Nanobody variants against a short-chain dehydrogenase

Target, a short-chain dehydrogenase: MTRFIPLKSNNTDTPVLHIDSQAPLDFLFASADRRIRMARRLLECLDGADDSDVRYMANAALMLLSDGCDALDAVEKQVFRFVADGAAVRH

Starting nanobody, numbered sequentially: QVQLVESGGGLVQPGGSLRLSCAASGFTDSDYLMIWVRQAPGKGPEWIAYIIEWYISYRDDSTKGRFTISRDNAKNTLYLQMTSLKPEDTALYYCAGLDISDDDPDYRGPGTQVTVSS

Here is the predicted structure of the unmutated complex.
Amino acid sequence: MTRFIPLKSNNTDTPVLHIDSQAPLDFLFASADRRIRMARRLLECLDGADDSDVRYMANAALMLLSDGCDALDAVEKQVFRFVADGAAVRH
Amino acid sequence: QVQLVESGGGLVQPGGSLRLSCAASGFTDSDYLMIWVRQAPGKGPEWIAYIIEWYISYRDDSTKGRFTISRDNAKNTLYLQMTSLKPEDTALYYCAGLDISDDDPDYRGPGTQVTVSS
């Protein structure tokens, strides 16, 4: 399994930004949580936003959600590894 | 020390329902990823569903909306509600936990057998 997975938000054949699928689970989940919550707040602000800003705000929220969901996919890769490797009970 | 103990398995006819429980001790519920896993004879382990904080995920196609994971934080207990059971669901079902802030060991219970047969 590839450790560094390109973010879907790169929008290019030569992706620069990657997620470390082997990062500690709490960092992966916190990264997803932060981005998803920020996207929610940004979308809550659309109702009062100037028309010239709405498209930028929607695009930013989409990028945050895309990156957040990629982090959740990385969490799932670790779940798969955990199950495939078997759980161990310590003393 | 974390301990996980499953219960609620047994023999059931096709189309029946079961509710599995996983009683956990020795950890806080918000610090762990909790997973239901099953292993049929001669097959590798198959994760079914997991919970991490507010997020719940189900494995695609394995249960087709028939199984529901939930957690009661007050009782420190993980549940798997199974409905429309099929013979293919026959397996040892166990829960597992991983400390999301730790590089150290994960935990699993001994499992509870579910057998779906006429």
């Amino acid at each position: 399994m590839t450790r560094f997975i390109p973010l879907k938000s790169n929008n290019t054949d030569t992706p620069v930004l990657h997620i470390d699928s082997q990062a500690p689970l709490d960092f992966l989940f916190a990264s997803a949580d932060r981005r998803i919550r920020m996207a929610r707040r940004l979308l809550e602000c659309l109702d009062g936003a100037d028309d010239s800003d709405v498209r930028y705000m929607a695009n930013a929220a989409l990028m945050l959600l895309s990156d957040g969901c990629d982090a959740l996919d990385a969490v799932e890769k670790q779940v798969f590894r955990f199950v495939a490797d078997g759980a161990a009970v310590r003393h | 020390q974390v301990q996980l103990v499953e219960s609620g398995g047994g023999l059931v006819q096709p189309g029946g329902s079961l509710r599995l429980s996983c009683a956990a001790s020795g950890f806080t519920d918000s610090d762990y990823l909790m997973i239901w896993v099953r292993q049929a004879p001669g097959k590798g382990p198959e994760w079914i569903a997991y919970i991490i904080e507010w997020y719940i995920s189900y494995r695609d196609d394995s249960t087709k909306g028939r199984f529901t994971i939930s957690r009661d934080n007050a009782k420190n207990t993980l549940y798997l509600q199974m409905t429309s059971l099929k013979p293919e669901d026959t397996a040892l079902y166990y829960c597992a936990g991983l400390d999301i802030s730790d590089d150290d060991p994960d935990y699993r219970g001994p499992g509870t057998q579910v057998t779906v047969s006429s």

All structures and binding outcomes here are computed predictions, not measurements.

Step 1 makes the binder swaps I35R and D106I. I35 rests against target V79, F82 and V83, and D106 against target F82 and A87. Predicted binding is weaker, and no reliable pose emerges. Burying arginine among nonpolar residues may be costly, but either swap could be responsible.

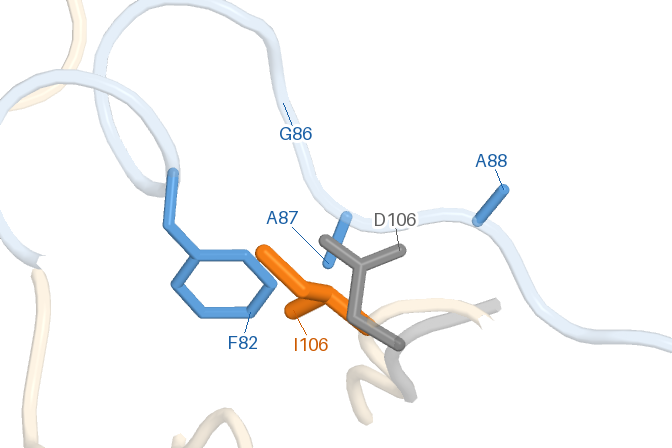
D106I overlaid on the earlier pose near target F82 and A87, with the old side chain gray, the new one orange and target residues blue. Throughout, dashed lines are the polar contacts of just the one model drawn; the text counts only contacts that most of the models share.

Step 2 combines L33F and I52A, at positions touching target V79 and F29, respectively. The pair is predicted to diminish binding. The binder's placement is uncertain, so crowding at 33 and a cavity at 52 are only possibilities.

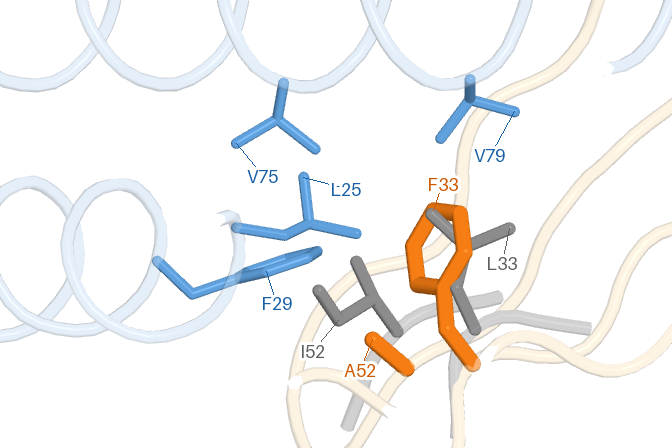
L33F and I52A with target L25, F29, V75 and V79.

Step 3 tries Y50R in CDR2, where the tyrosine hydrogen-bonds to target E76 and lies against V79. Predicted binding weakens, with no dependable pose. Arginine could pair with glutamate, but probably replaces the ring's packing poorly.

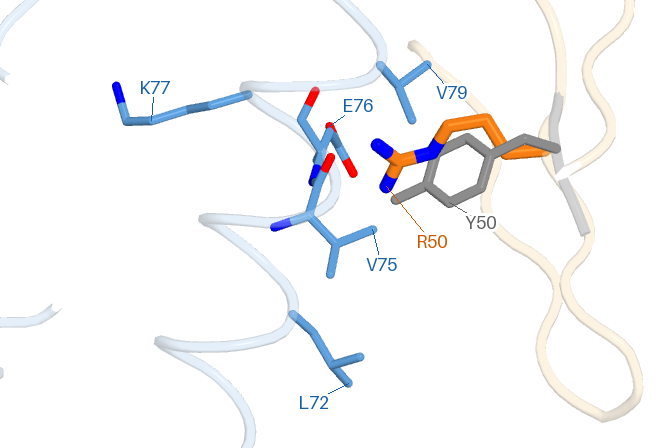
Y50R overlaid on the earlier pose near target E76 and V79.

Step 4 repeats Y50R and adds Y55F, whose original ring touches target F29 and L72. Predicted binding is again weaker and the pose unresolved. Y50R could account for this alone, so little is learned about Y55F.

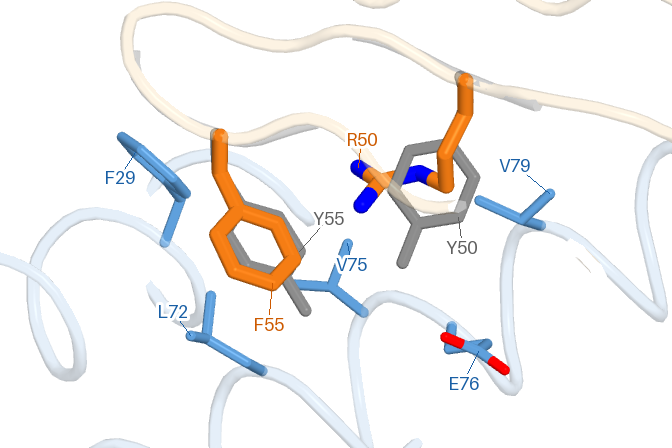
Y50R and Y55F overlaid on the earlier pose near target F29, L72 and E76.

Step 5 makes I52D, replacing an isoleucine that meets target F29. The swap is predicted to diminish binding. No trustworthy pose results, but a carboxylate is likely a poor partner for the phenyl ring.

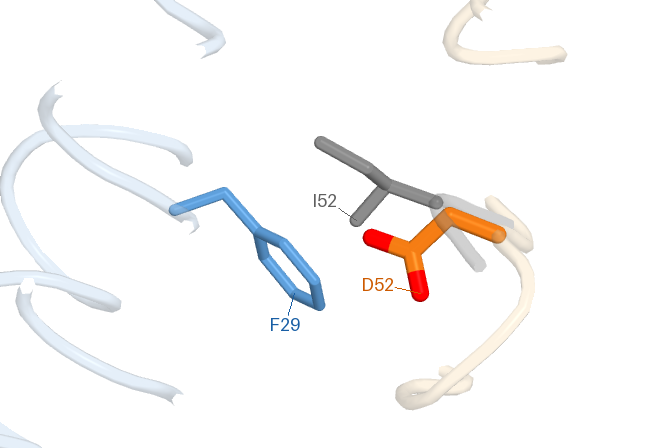
I52D overlaid on the earlier pose beside target F29.

Step 6 makes E53G, removing a CDR2 glutamate that also lies against target F29. Predicted binding is much stronger, and this variant replaces the start as the incumbent. Glycine only grazes the ring, while binder L33 gains contact with target L25 and binder I100 forms a backbone hydrogen bond to it. Removing a charge from a nonpolar surface may let the loops settle better.

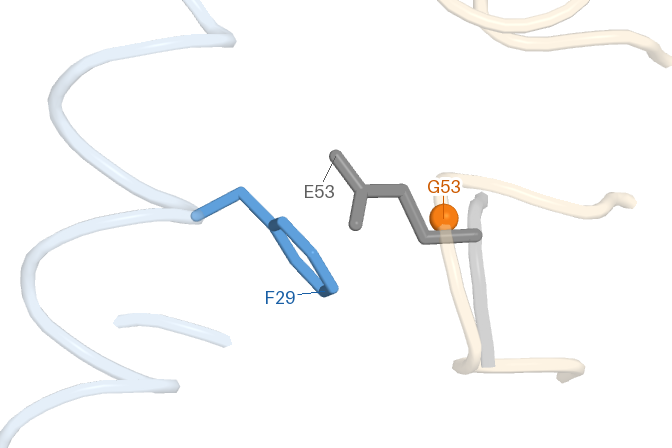
E53G beside target F29.

Step 7 pairs S57H with I100N. S57 hydrogen-bonds to target E76, and I100 in CDR3 meets target L25 and D26 through both packing and backbone hydrogen bonds. Predicted binding is weaker than the incumbent's. H57 still bonds to E76, but binder Y50 no longer does, and N100 holds D26 while losing L25. Either disruption could matter.

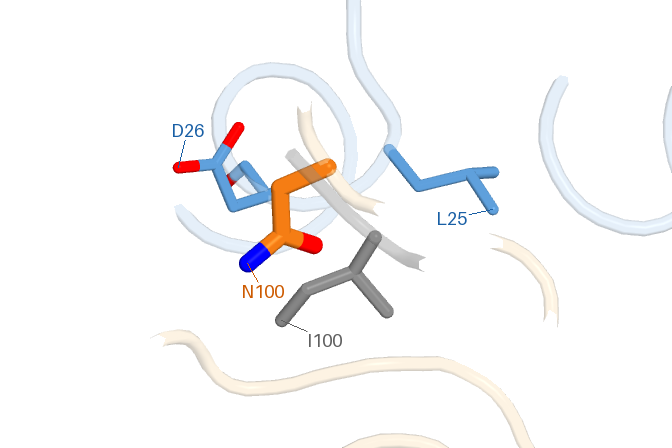
I100N with target L25 and D26.

Step 8 combines D29F, at a binder CDR1 position without steady target contact, and I100L, beside target L25 and D26. The pair is predicted to boost binding, and both swaps enter the incumbent. L100 keeps the packing and backbone bonds, and the new phenylalanine finds no lasting partner, so the contacts do not explain the gain.

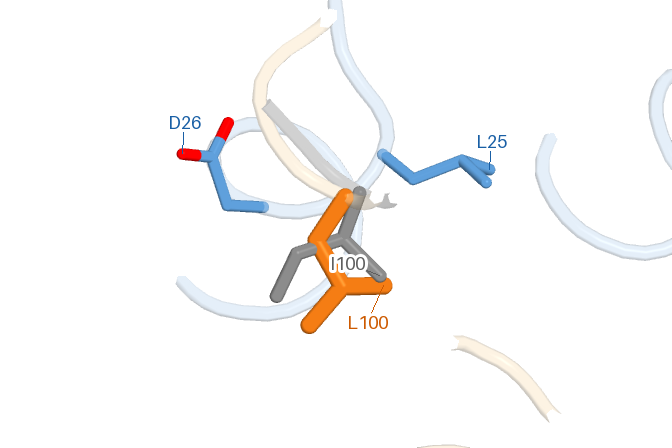
I100L with target L25 and D26.

Step 9 makes G53F and L98E. G53 skims target F29, while L98 in CDR3 sits against target L25 and F82. Predicted binding is much weaker, and no reliable pose forms. A charge between those hydrophobic residues is a plausible cause, though this step does not separate the swaps.

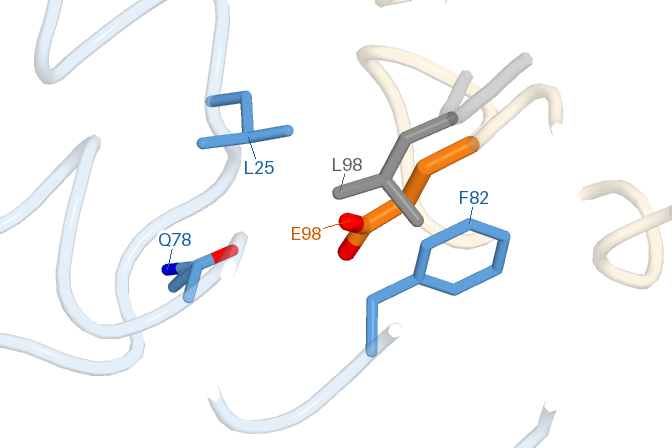
L98E with target L25, Q78 and F82.

Step 10 changes the same leucine alone, with L98N. The swap is predicted to diminish binding sharply. N98 retains target F82 but loses L25, and binder L100 and R108 lose hydrogen bonds to the backbones of L25 and F82, respectively. Leucine appears to bridge these parts of the target and steady the neighboring bonds.

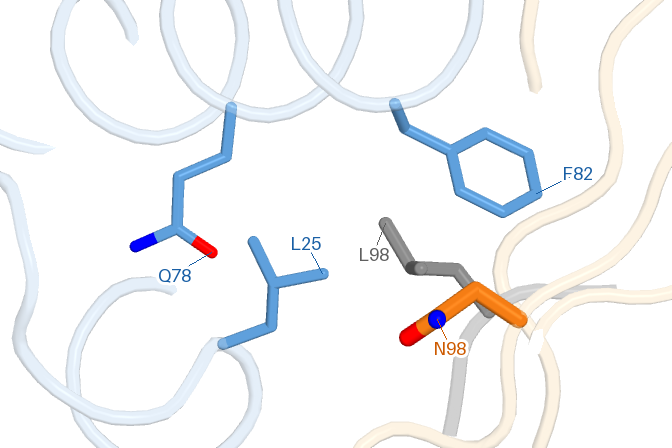
L98N with target L25, Q78 and F82.

Step 11 joins I52L with G97R. I52 contacts target F29 and V75, and G97 brushes target F82. Predicted binding is far weaker. L52 loses V75, R97 has no steady partner, and binder L33, I35 and Y55 shed contacts. Altered branching or arginine's bulk may shift the binding face.

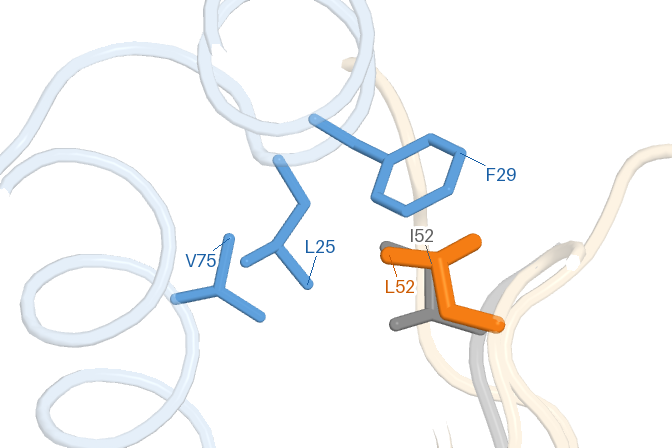
I52L with target L25, F29 and V75.

Step 12 makes A96T and S101N in CDR3. A96 touches target F82, and S101 lightly meets target P24 and D26. Predicted binding weakens. T96 stays on F82, but binder R108 loses its packing and hydrogen bond there, perhaps because threonine crowds the site.

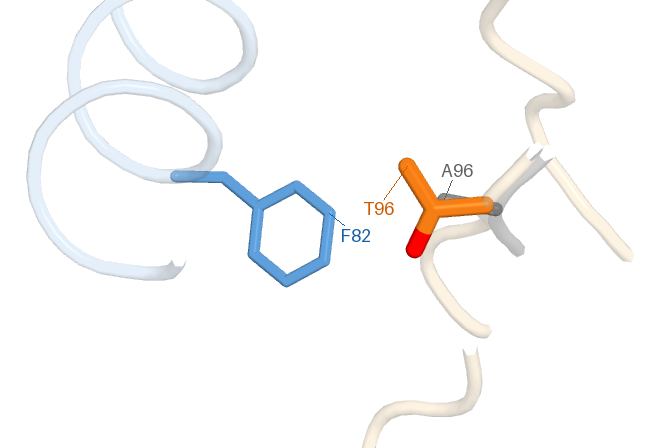
A96T beside target F82.

Step 13 introduces L33P in CDR1, where leucine spans target L25 and V79. Predicted binding is much weaker, without a credible pose. Proline has less reach and no backbone NH, so it may both remove packing and distort the chain.

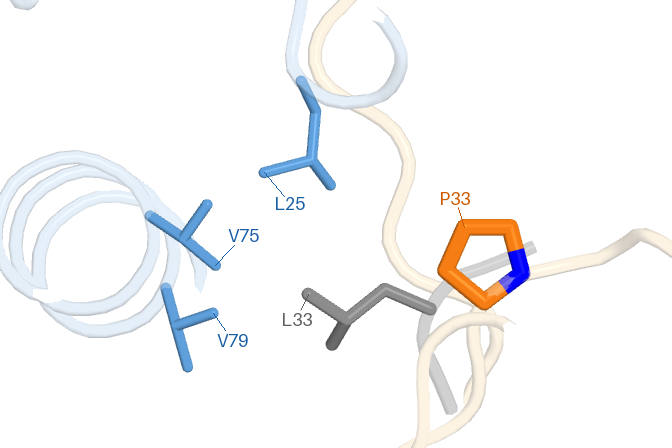
L33P with target L25, V75 and V79.

Step 14 tries L98Y at the leucine between target L25 and F82. It is predicted to diminish binding greatly. Tyrosine keeps only F82, which binder I35 and A96 no longer touch, and I35 also loses target V79. The ring is probably too bulky for this space.

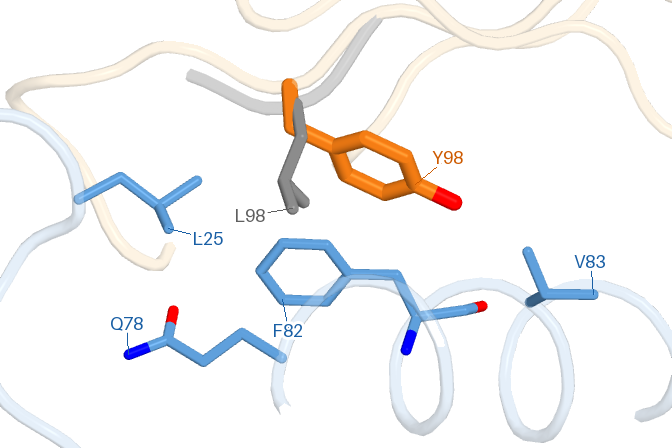
L98Y with target L25, F82 and V83.

Step 15 combines G53F and D99P, at positions in glancing contact with target F29 and L25, respectively. Predicted binding is stronger, and both swaps pass into the incumbent. F53 now packs against F29 and P99 remains peripheral, although binder W54 loses its hydrogen bond to target D33. Aromatic packing, a stiffer CDR3 or both may help. The result also points toward L98E as the liability in step 9.

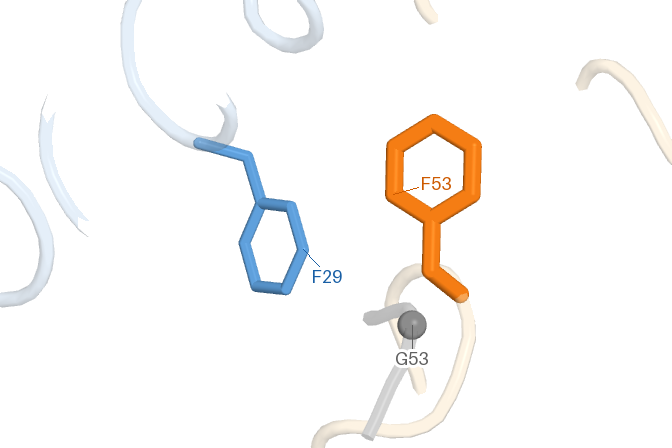
G53F beside target F29.

Step 16 makes Y50N, replacing the tyrosine that bonds to target E76 and covers V79. Predicted binding is much weaker. Asparagine loses E76 and scarcely reaches V79, while binder F53 and W54 leave target F29. Together with Y50R, this suggests that polarity cannot substitute for a ring carrying a well-placed hydroxyl.

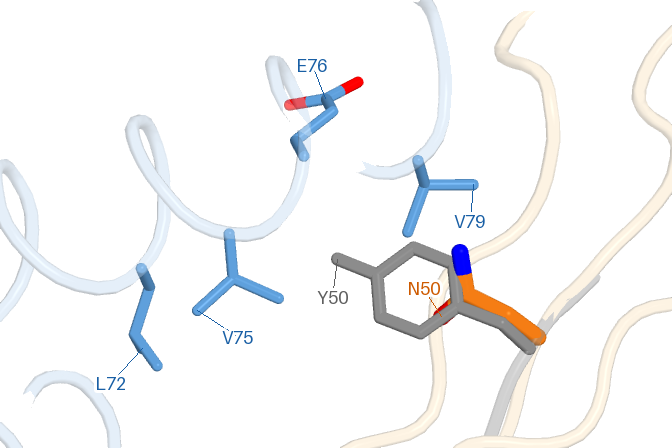
Y50N with target E76 and V79.

Step 17 pairs Y55F with L98H. Y55 touches target F29 and L72, and L98 now touches target L25, V79 and F82. The pair is predicted to diminish binding. F55 preserves its contacts whereas H98 loses V79, which hints that the more polar histidine is responsible, though neither swap is isolated.

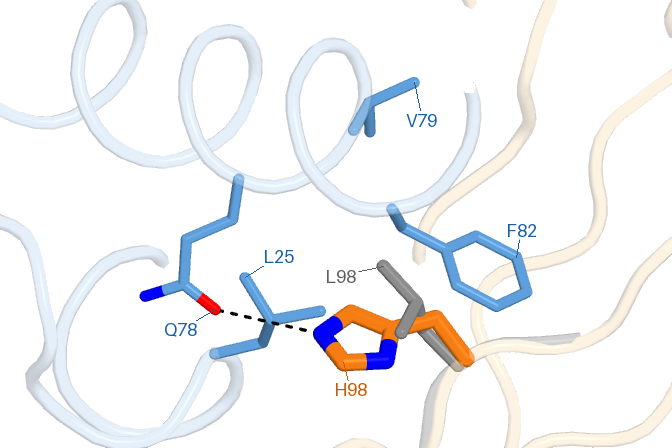
L98H with target L25, V79 and F82.

Step 18 makes F53V and D106L, whose original side chains lie against target F29 and F82, respectively. Predicted binding is far weaker. V53 keeps F29, but L106 leaves F82 and only grazes target A87 to V89. Binder R108 loses its bond to F82, and binder P45 and Y94 lose target A87 and R90, respectively. Loosening of this framework edge may explain the decline, though the smaller residue at 53 could contribute.

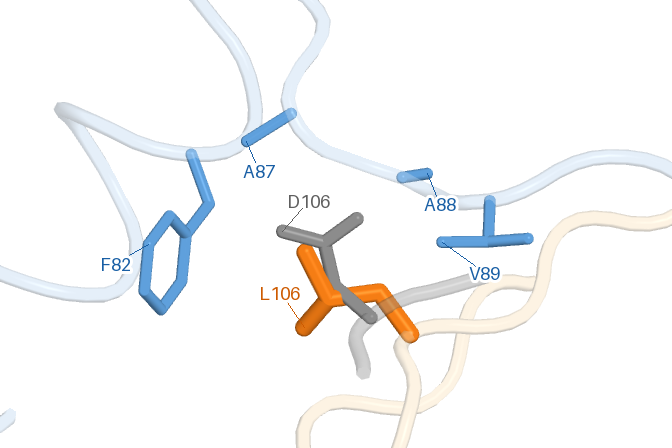
D106L with target F82, A87, A88 and V89.

The best design overall is the incumbent from step 15. It differs from the start by D29F, E53F, D99P and I100L, and its predicted binding is much stronger, with a confidently modelled interface.

Final nanobody: QVQLVESGGGLVQPGGSLRLSCAASGFTFSDYLMIWVRQAPGKGPEWIAYIIFWYISYRDDSTKGRFTISRDNAKNTLYLQMTSLKPEDTALYYCAGLPLSDDDPDYRGPGTQVTVSS

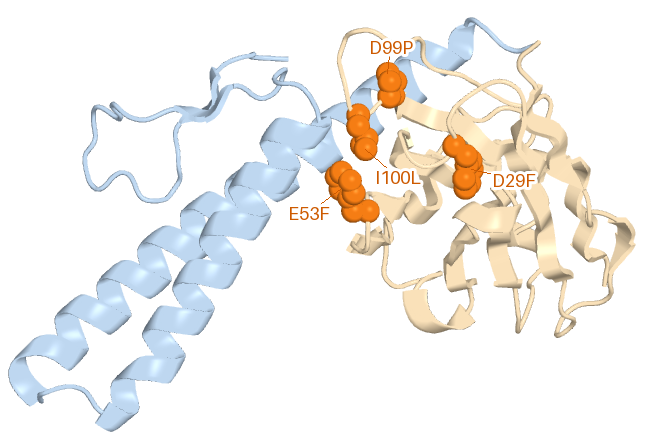
The final complex, with the target pale blue, the binder pale orange and side chains that differ from the start as orange spheres.

The predictions favor a largely hydrophobic binder face over the target's helical residues L25, F29, V79, F82 and V83. Binder L33 and L98 bridge L25 and the helix bearing V79 and F82, supported along that helix by I35, V37, W47 and a small A96. At 98, leucine outranks every replacement tried. Around target F29, the favored arrangement is isoleucine at binder position 52, an uncharged residue at 53 and aromatic rings at 54 and 55.

The favored polar contacts are hydrogen bonds from binder Y50 and S57 to target E76, backbone pairing from an aliphatic residue at 100 to target L25 and D26, and a bond from binder R108 to the backbone of target F82, with binder D106 retained nearby. The predictions disfavor acidic side chains against target F29, polar or bulky residues at binder position 98, proline at 33 and loss of the tyrosine at 50. Preferences at binder positions 35, 57, 96, 100 and 106 are less certain because they rest on paired swaps.